Our target was a PD-(D/E)XK nuclease family protein from Archaeoglobus sp., possibly one domain of the full sequence. The family takes its name from a conserved motif at the nuclease active site.

Target sequence: MPVSADPSYFILSESTSLDDLPDKIKEHIIAATNSDYTHRDNSLHVTELVYCLRKAYYRRMAEKEGEKEEKGIKQRWYLYRGIVFDEAWTGLFARNQVRVTHRVRNGPTIVGRIDFIDDDGTLYELKTISNDYAIRDGPKPAHVKQALFYAWIEQAPRAKLVYVHLGGVHIFELDTRLAEQVVEGIEQKAVELWRALKEGRPPGPHNEPWECKYCEFKEICMIDDLP

The binder was a 93-residue miniprotein, and this is where it started.

Starting binder: MSDEQRELIRALAVVLAQAADGDDLRESGNLDAAELRRFLGEEITASSSRDADGRVTLTASSASGSQSVTLSPRAARRLIRRLREYLKRARAQ

In silico complex, binder last:
């Protein structure tokens, strides 16, 4: 068989490592995914409240000690995808990157940022995924909670959670009538995290097993679970 | 005790012994690196606690003895970083 008909004939080497990309691309991805965000003591982000609270506690404690989150190039790749689609789409809407604040009575303030709101008042939360398999059983609970929290704050008549991947989109319209129940749960988590930060003790270790698999605080979490 | 927890506790003993050799932990309590290494030939148990100032007290015990250290938040962060790095290397082999 002629070797020249096979594309492999022309290949000198092969790599699947993001580290093998040109430095200009890697530097761009790193710069685009660096965060200068600094948490305020009484201000909790909604994304801290819809995932593991103990993880949020450890991240805040590390920030107080001057430690920045260390992100590998693979993690930065996933963040970069989200940034690309966010930048491409949110600027199309008059209302985009809409900051929200919500003061919990006798508690902390919860903050967040809505991706965009269409002219008809429909609220949109945008998420990038690798493919539809990740949502085969429906939208991620954390994403639903985040979107419904925003919808309640904005009194949006409709809320849509949009998953984007290279093969297309998957859109879930959420029932905004269910938002108040979600908000109450988020407020309870906000008070719990806020108190844990003030007391210097990690909150309860409850989280979904999938969150623990790649948690950057796995070791200290296991140490704090020792008798 | 899970296999994962056992792996963590044994790794902790190794990292504490290395820190004791390097005099990197200047906190209360004297660690004996040789004793910690002897624990590795035995079943190891461990405990932890936190005080109001965020200091962490770690105790490692085996049939041959017990070693304890109280770490400032900064020293604890350094220890956890070393523990994570050690575990990554061990799993890559």

Every structure and every binding outcome I describe was computed; nothing here was measured at the bench.

The site on the target had two parts. One was a helix carrying Tyr58, Met61, Ala62 and Glu65, running into a loop with Glu67 and Glu69. The other was the stretch from Glu216 to Pro227, which mixed greasy residues such as Phe217, Ile220, Met222, Ile223 and Leu226 with charged ones such as Lys218, Glu219 and Asp224. The binder met this surface with its helix 1, its strand 1 and its helix 3. Each candidate was compared with the current lead, the best design so far.

The first candidate carried Arg77Phe, in helix 3 of the binder. The old arginine lay against the target's Glu65 and Glu67 and formed salt bridges with both. According to the prediction, the Arg77Phe variant bound the target better than the starting design, and it became the current lead. Phe77 still touched both glutamates, but it also reached the target's Met61, Ala62, Phe217 and Ile220. The likely reason is that a large aromatic ring suited this greasy patch better than a charge did.

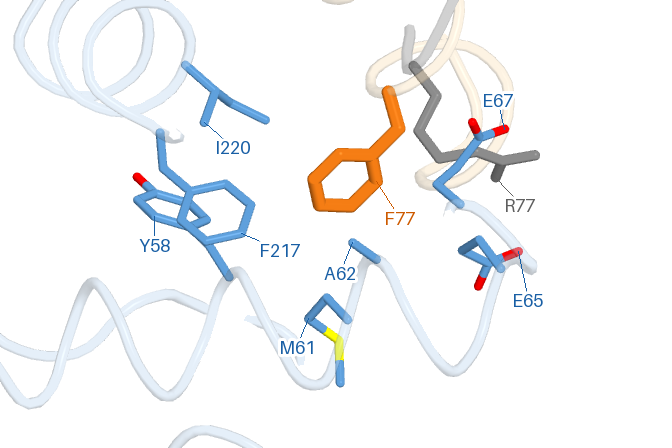
Arg77Phe, with the old side chain in gray, the new one in orange, and the target's Tyr58, Met61, Ala62, Glu65, Glu67, Phe217 and Ile220 in blue. Only one of the repeated predictions is pictured each time, with dashes for its possible hydrogen bonds; a bond that most other predictions lack is treated as absent in the text.

Next came Leu58Val, in strand 2 of the binder, where the leucine only grazed the target's Ile223. Set against the current lead, the Leu58Val variant was predicted to be a stronger binder, and it was carried forward. Val58 made the same slight contact with Ile223, while the binder's Ala46 now rested on the target's Leu226. Perhaps the smaller side chain let the neighboring strand settle a little differently, but the contacts alone don't prove it.

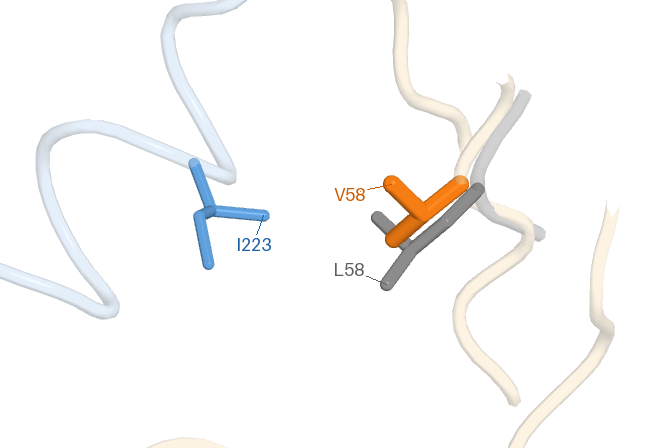
Leu58Val, shown with the target's Ile223.

The next mutation was Ser48Arg, in strand 1. Ser48 sat against the target's Ile223 and Leu226, its side chain hydrogen-bonded to the backbone of Ile223, and its own backbone paired with that of Pro227. Ser48Arg was, by prediction, a severe loss for binding, and the lead stayed as it was. The model could not place this variant on the target with any confidence, so there were no new contacts to read. A long, charged side chain was probably too bulky for a spot filled by a small serine.

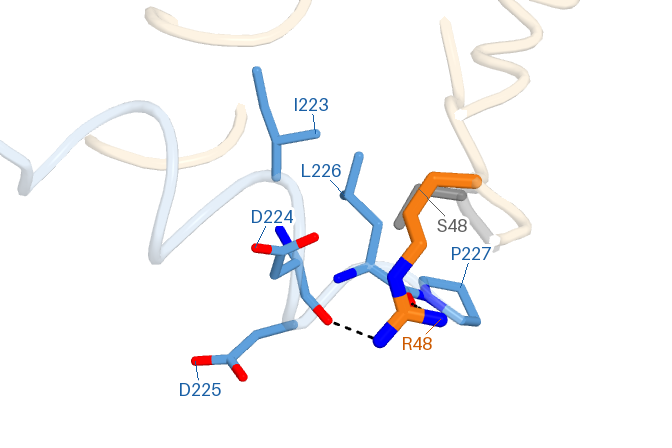
Ser48Arg, shown with the target's Ile223, Asp224, Asp225, Leu226 and Pro227.

One residue along strand 1, a candidate carried Ser47Asn. Ser47 was at the margin, just brushing the target's Leu226 and Pro227. Scoring Ser47Asn suggested essentially unchanged binding, so the lead was kept. Asn47 brushed the same two residues, as one might expect when one small polar side chain replaces another at an edge.

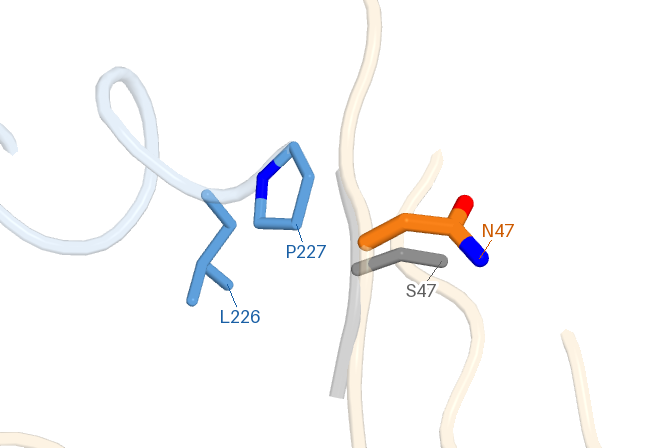
Ser47Asn, shown with the target's Leu226 and Pro227.

Then came Arg50Phe, also in strand 1. Arg50 lay against the target's Pro202 and Asp224, with a salt bridge to the aspartate. The bottom line on Arg50Phe was much poorer predicted binding, and the mutation was dropped. Again the model gave no trustworthy placement. Phenylalanine cannot answer the charge of Asp224, which is a plausible part of the story.

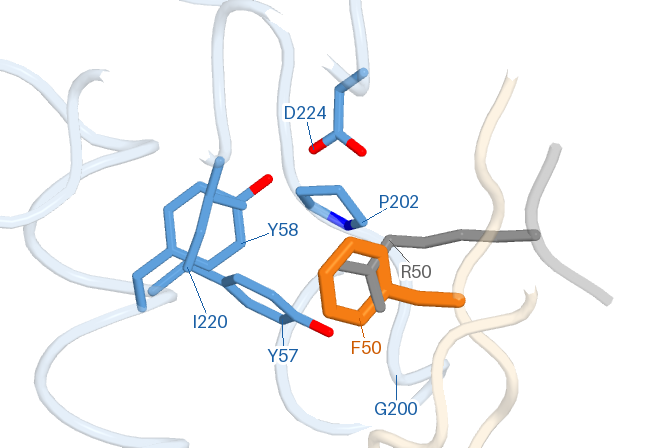
Arg50Phe, shown with the target's Tyr57, Tyr58, Gly200, Pro202, Ile220 and Asp224.

Back in helix 3, the next candidate had Leu83Tyr. Leu83 rested on the target's Glu219. Between Leu83Tyr and the current lead, the predicted contest was a tie, and the lead stayed. Tyr83 still covered Glu219. Elsewhere, Met1 and Gln5 of the binder picked up contacts with the target's Leu226 and Met222, while Phe77 lost Ile220 and Arg81 lost its bonds to Glu67 and Glu69. Those gains and losses may simply have offset each other.

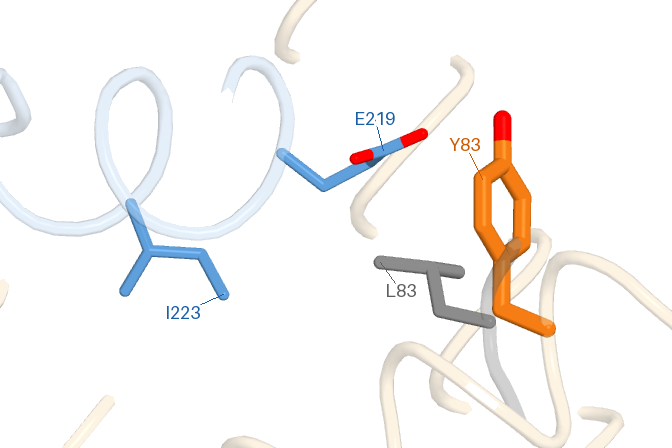
Leu83Tyr, shown with the target's Glu219 and Ile223.

Further down helix 3 was Leu87Asn. Leu87 made only a glancing contact with the target's Glu219. According to the prediction, the Leu87Asn variant bound far worse than the current lead, which therefore stood. Asn87 grazed Glu219 just as before, but the binder's Arg74 and Arg78 both lost contact with Glu67. The direct contact doesn't explain so large a drop; putting a polar group where a greasy one had been may have disturbed the binder itself.

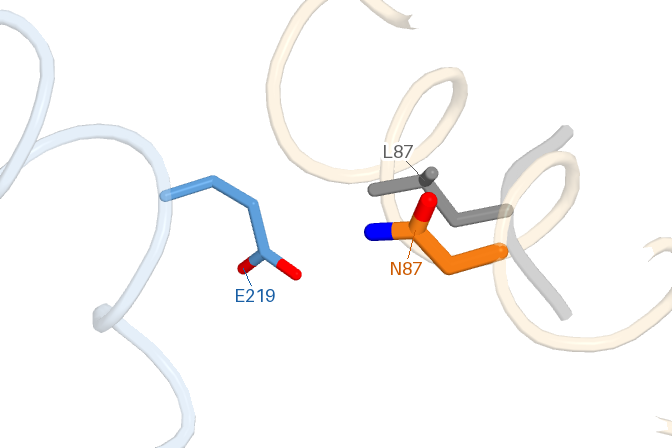
Leu87Asn, shown with the target's Glu219.

In helix 1, the next mutation was Leu8Ile. Leu8 sat on the target's Glu219 and Met222. Set against the current lead, the Leu8Ile variant was predicted to be a far weaker binder, and it was not kept. Ile8 held on to Met222 but lost Glu219, and Arg74, Arg78 and Arg81 of the binder all gave up contacts with Glu67. The two side chains are equally greasy, so shape is the likely culprit, though the size of the drop is more than these contacts account for.

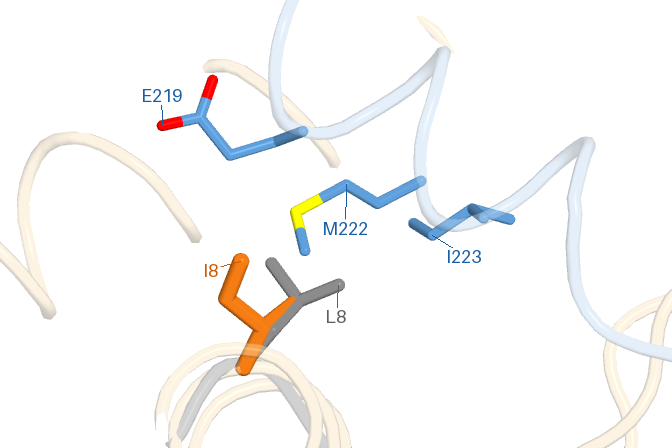
Leu8Ile, shown with the target's Glu219, Met222 and Ile223.

Also in helix 1 was Gln5Val. Gln5 lay against the target's Leu226. Gln5Val was predicted to be binding-neutral, and the lead did not change. Val5 touched Leu226 and Met222 only lightly, and Ala46 lost its contact with Leu226. A greasy side chain is at home beside those residues, which may have made up for the looser fit.

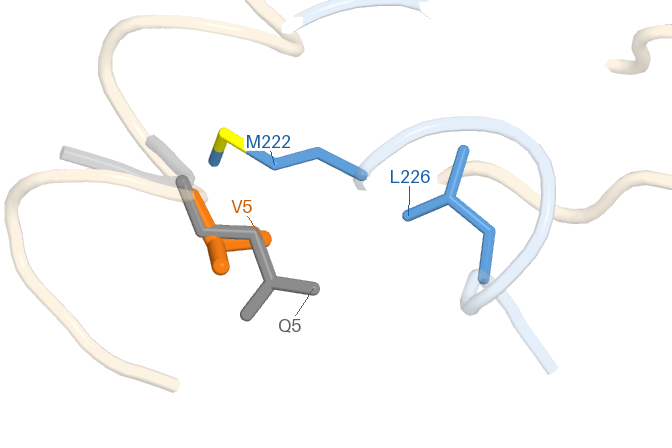
Gln5Val, shown with the target's Met222 and Leu226.

Next, in helix 3, came Arg81Gln. The arginine's side chain hydrogen-bonded to the backbone of the target's Glu67 and formed salt bridges with Glu67 and Glu69. Scoring Arg81Gln suggested poorer binding to the target, and the lead was retained. Gln81 kept a hydrogen bond to Glu67 but no salt bridge, and Arg74 and Arg78 lost their packing against Glu67. Glutamine is polar but uncharged, which probably matters beside two glutamates.

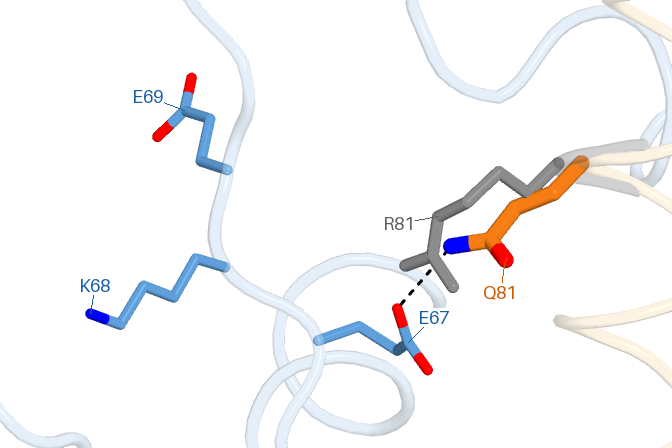
Arg81Gln, shown with the target's Glu67, Lys68 and Glu69.

The next candidate carried Ile80Ala, in the middle of helix 3. Ile80 packed against the target's Glu219, Ile220 and Ile223. The bottom line on Ile80Ala was improved predicted binding, and it became the current lead. Ala80 kept Glu219 and Ile220 but let go of Ile223, which Leu79 and Leu83 of the binder now covered, while Phe77 gained Tyr58. A plausible reading is that the smaller side chain let its neighbors sit closer to the target.

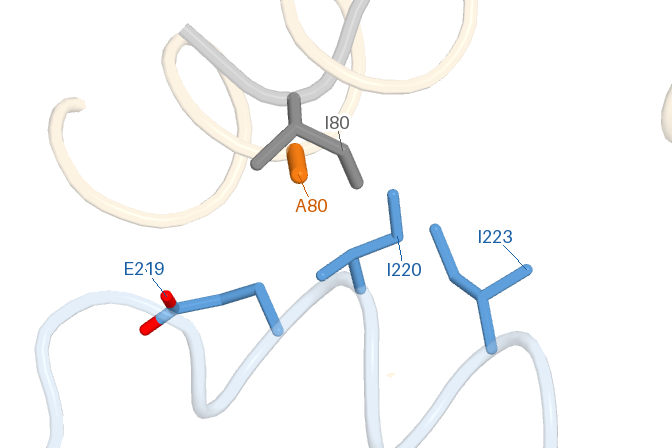
Ile80Ala, shown with the target's Glu219, Ile220 and Ile223.

With that in place, position 77 came up again, as Phe77Ile. Phe77 was now touching the target's Tyr58, Met61, Ala62, Glu67, Phe217 and Ile220. Between Phe77Ile and the current lead, the predicted advantage went heavily to the lead, which stayed. Ile77 reached only Ala62 and Glu67, and Arg81 lost its bonds to Glu67 and Glu69, picking up the backbone of Lys68 instead. Isoleucine is greasy too, so the ring's size and aromatic character seem to be what counted.

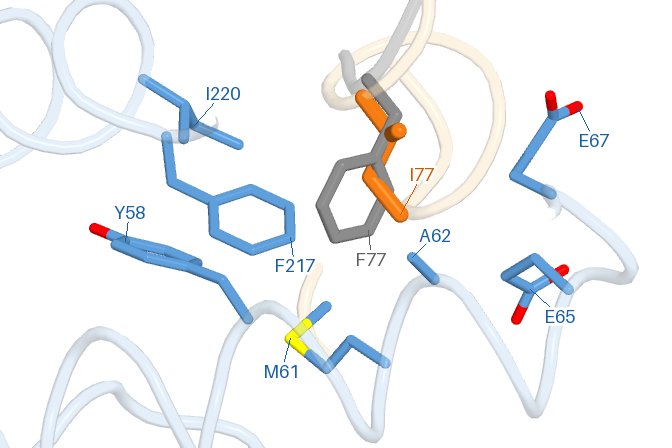
Phe77Ile, shown with the target's Tyr58, Met61, Ala62, Glu65, Glu67, Phe217 and Ile220.

Earlier in helix 3 was Arg74Lys. Arg74 lay along the target's Glu65 and Glu67, with a salt bridge to Glu67. According to the prediction, the Arg74Lys variant bound no differently from the current lead, so nothing changed hands. Lys74 kept the packing and the salt bridge and added a hydrogen bond to the backbone of Glu65. The positive charge was preserved, which fits the even result.

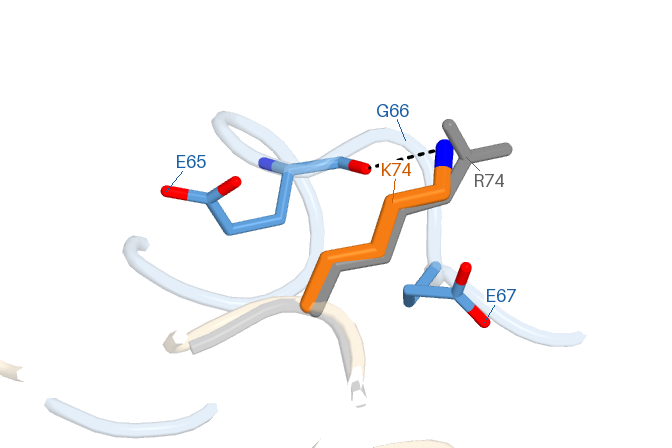
Arg74Lys, shown with the target's Glu65, Gly66 and Glu67.

A loop candidate followed, Gly22Thr. Gly22 had no steady contact with the target. Set against the current lead, the Gly22Thr variant was predicted to be an equivalent binder, and the lead was kept. Thr22 made no steady contact either, so a flat result is unsurprising.

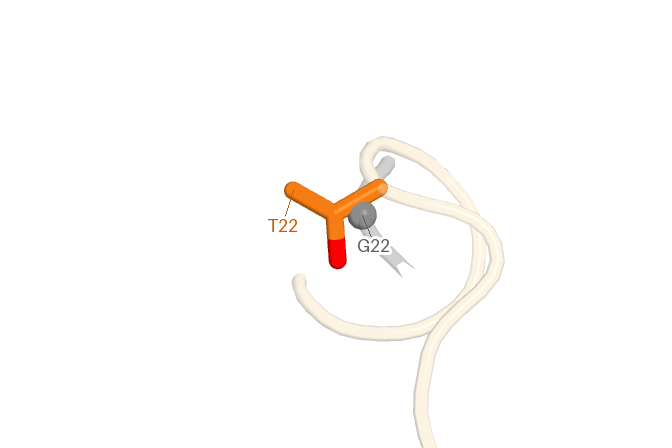
Gly22Thr, where no target residue lies close enough to be drawn.

Position 5 then returned as Gln5Arg, with Gln5 still resting on the target's Leu226. Gln5Arg was predicted to be neutral for binding, and the lead held. Arg5 rested on Leu226 as well. With valine also neutral here, this position seems to tolerate quite different side chains.

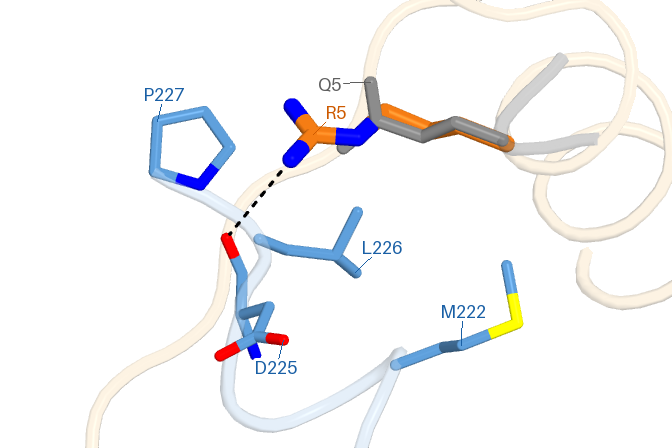
Gln5Arg, shown with the target's Met222, Asp225, Leu226 and Pro227.

Position 74 came back too, this time as Arg74Ile, again replacing the arginine that packed on Glu65 and Glu67 and bridged to Glu67. Scoring Arg74Ile suggested poorer binding, and the lead stayed. Ile74 touched Met61 and Glu65. Arg78 gained a salt bridge with Glu65, but Arg50 lost its packing on Asp224 and Phe77 lost Tyr58. Since lysine had held level here, the missing positive charge is the likely reason.

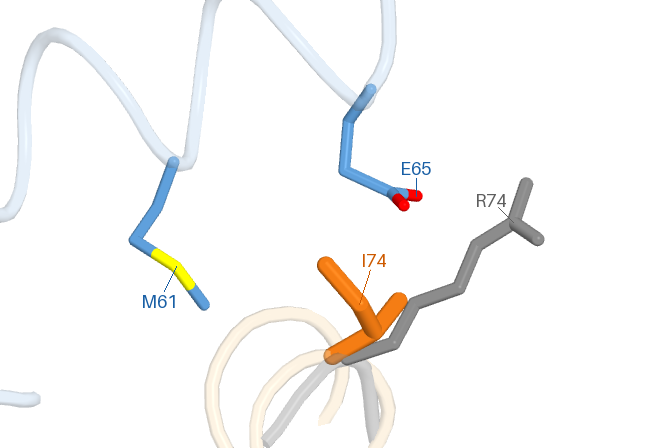
Arg74Ile, with the old binder laid onto the new pose, shown with the target's Met61 and Glu65.

Then came Glu4Met, near the start of helix 1. Glu4 formed a salt bridge with the target's Lys218 and packed on Met222. The bottom line on Glu4Met was predicted binding essentially unaffected, so glutamate remained. Met4 only skimmed Met222, and the salt bridge was gone. A greasy side chain near Met222 may have offset the lost charge pair, but the contacts don't settle it.

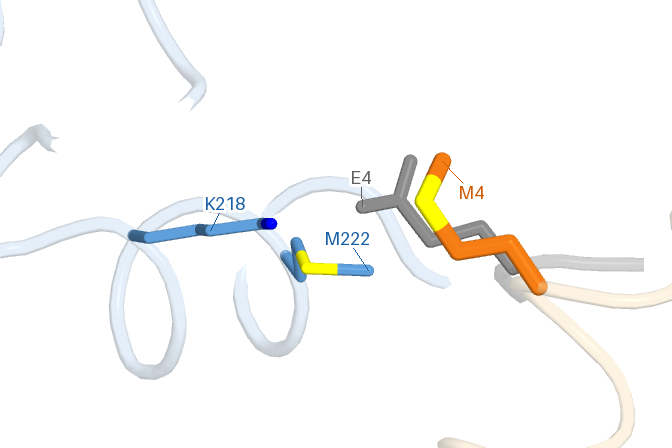
Glu4Met, shown with the target's Lys218 and Met222.

That left the lead from Ile80Ala as the best design overall, carrying Arg77Phe, Leu58Val and Ile80Ala. It was predicted to bind far better than the starting design, and its modelled interface was a confident one.

Final binder: MSDEQRELIRALAVVLAQAADGDDLRESGNLDAAELRRFLGEEITASSSRDADGRVTVTASSASGSQSVTLSPRAAFRLARRLREYLKRARAQ

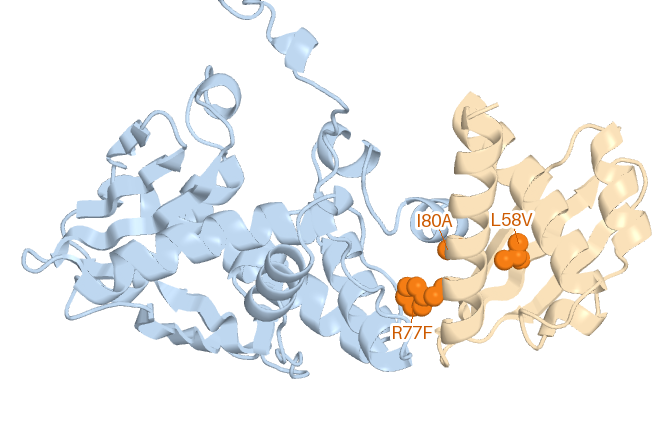
The whole final complex, target in pale blue and binder in pale orange, with the side chains that differ from the start as orange spheres.

So what did this target want from a binder, as far as the predictions go? They favored a large aromatic at position 77, over Tyr58, Met61, Ala62, Phe217 and Ile220; both arginine and isoleucine did worse there. Next to it, they favored a small alanine at 80 over isoleucine. Facing the glutamates at 65, 67 and 69, they favored positive charge: arginine or lysine at 74, and arginine at 81. Arginine at 50, opposite Asp224, was favored strongly over phenylalanine, and a small serine at 48 strongly over arginine, though each of those rests on a single substitution. Leucine was favored at 8 and at 87, for reasons the contacts only partly show, and valine at 58 helped without a clear explanation. Positions 4, 5, 22, 47 and 83 tolerated the changes tried, so they look like freer ground. The things to avoid, on this evidence, are bulk at 48, loss of positive charge along the glutamates or beside Asp224, and anything smaller than an aromatic ring at 77.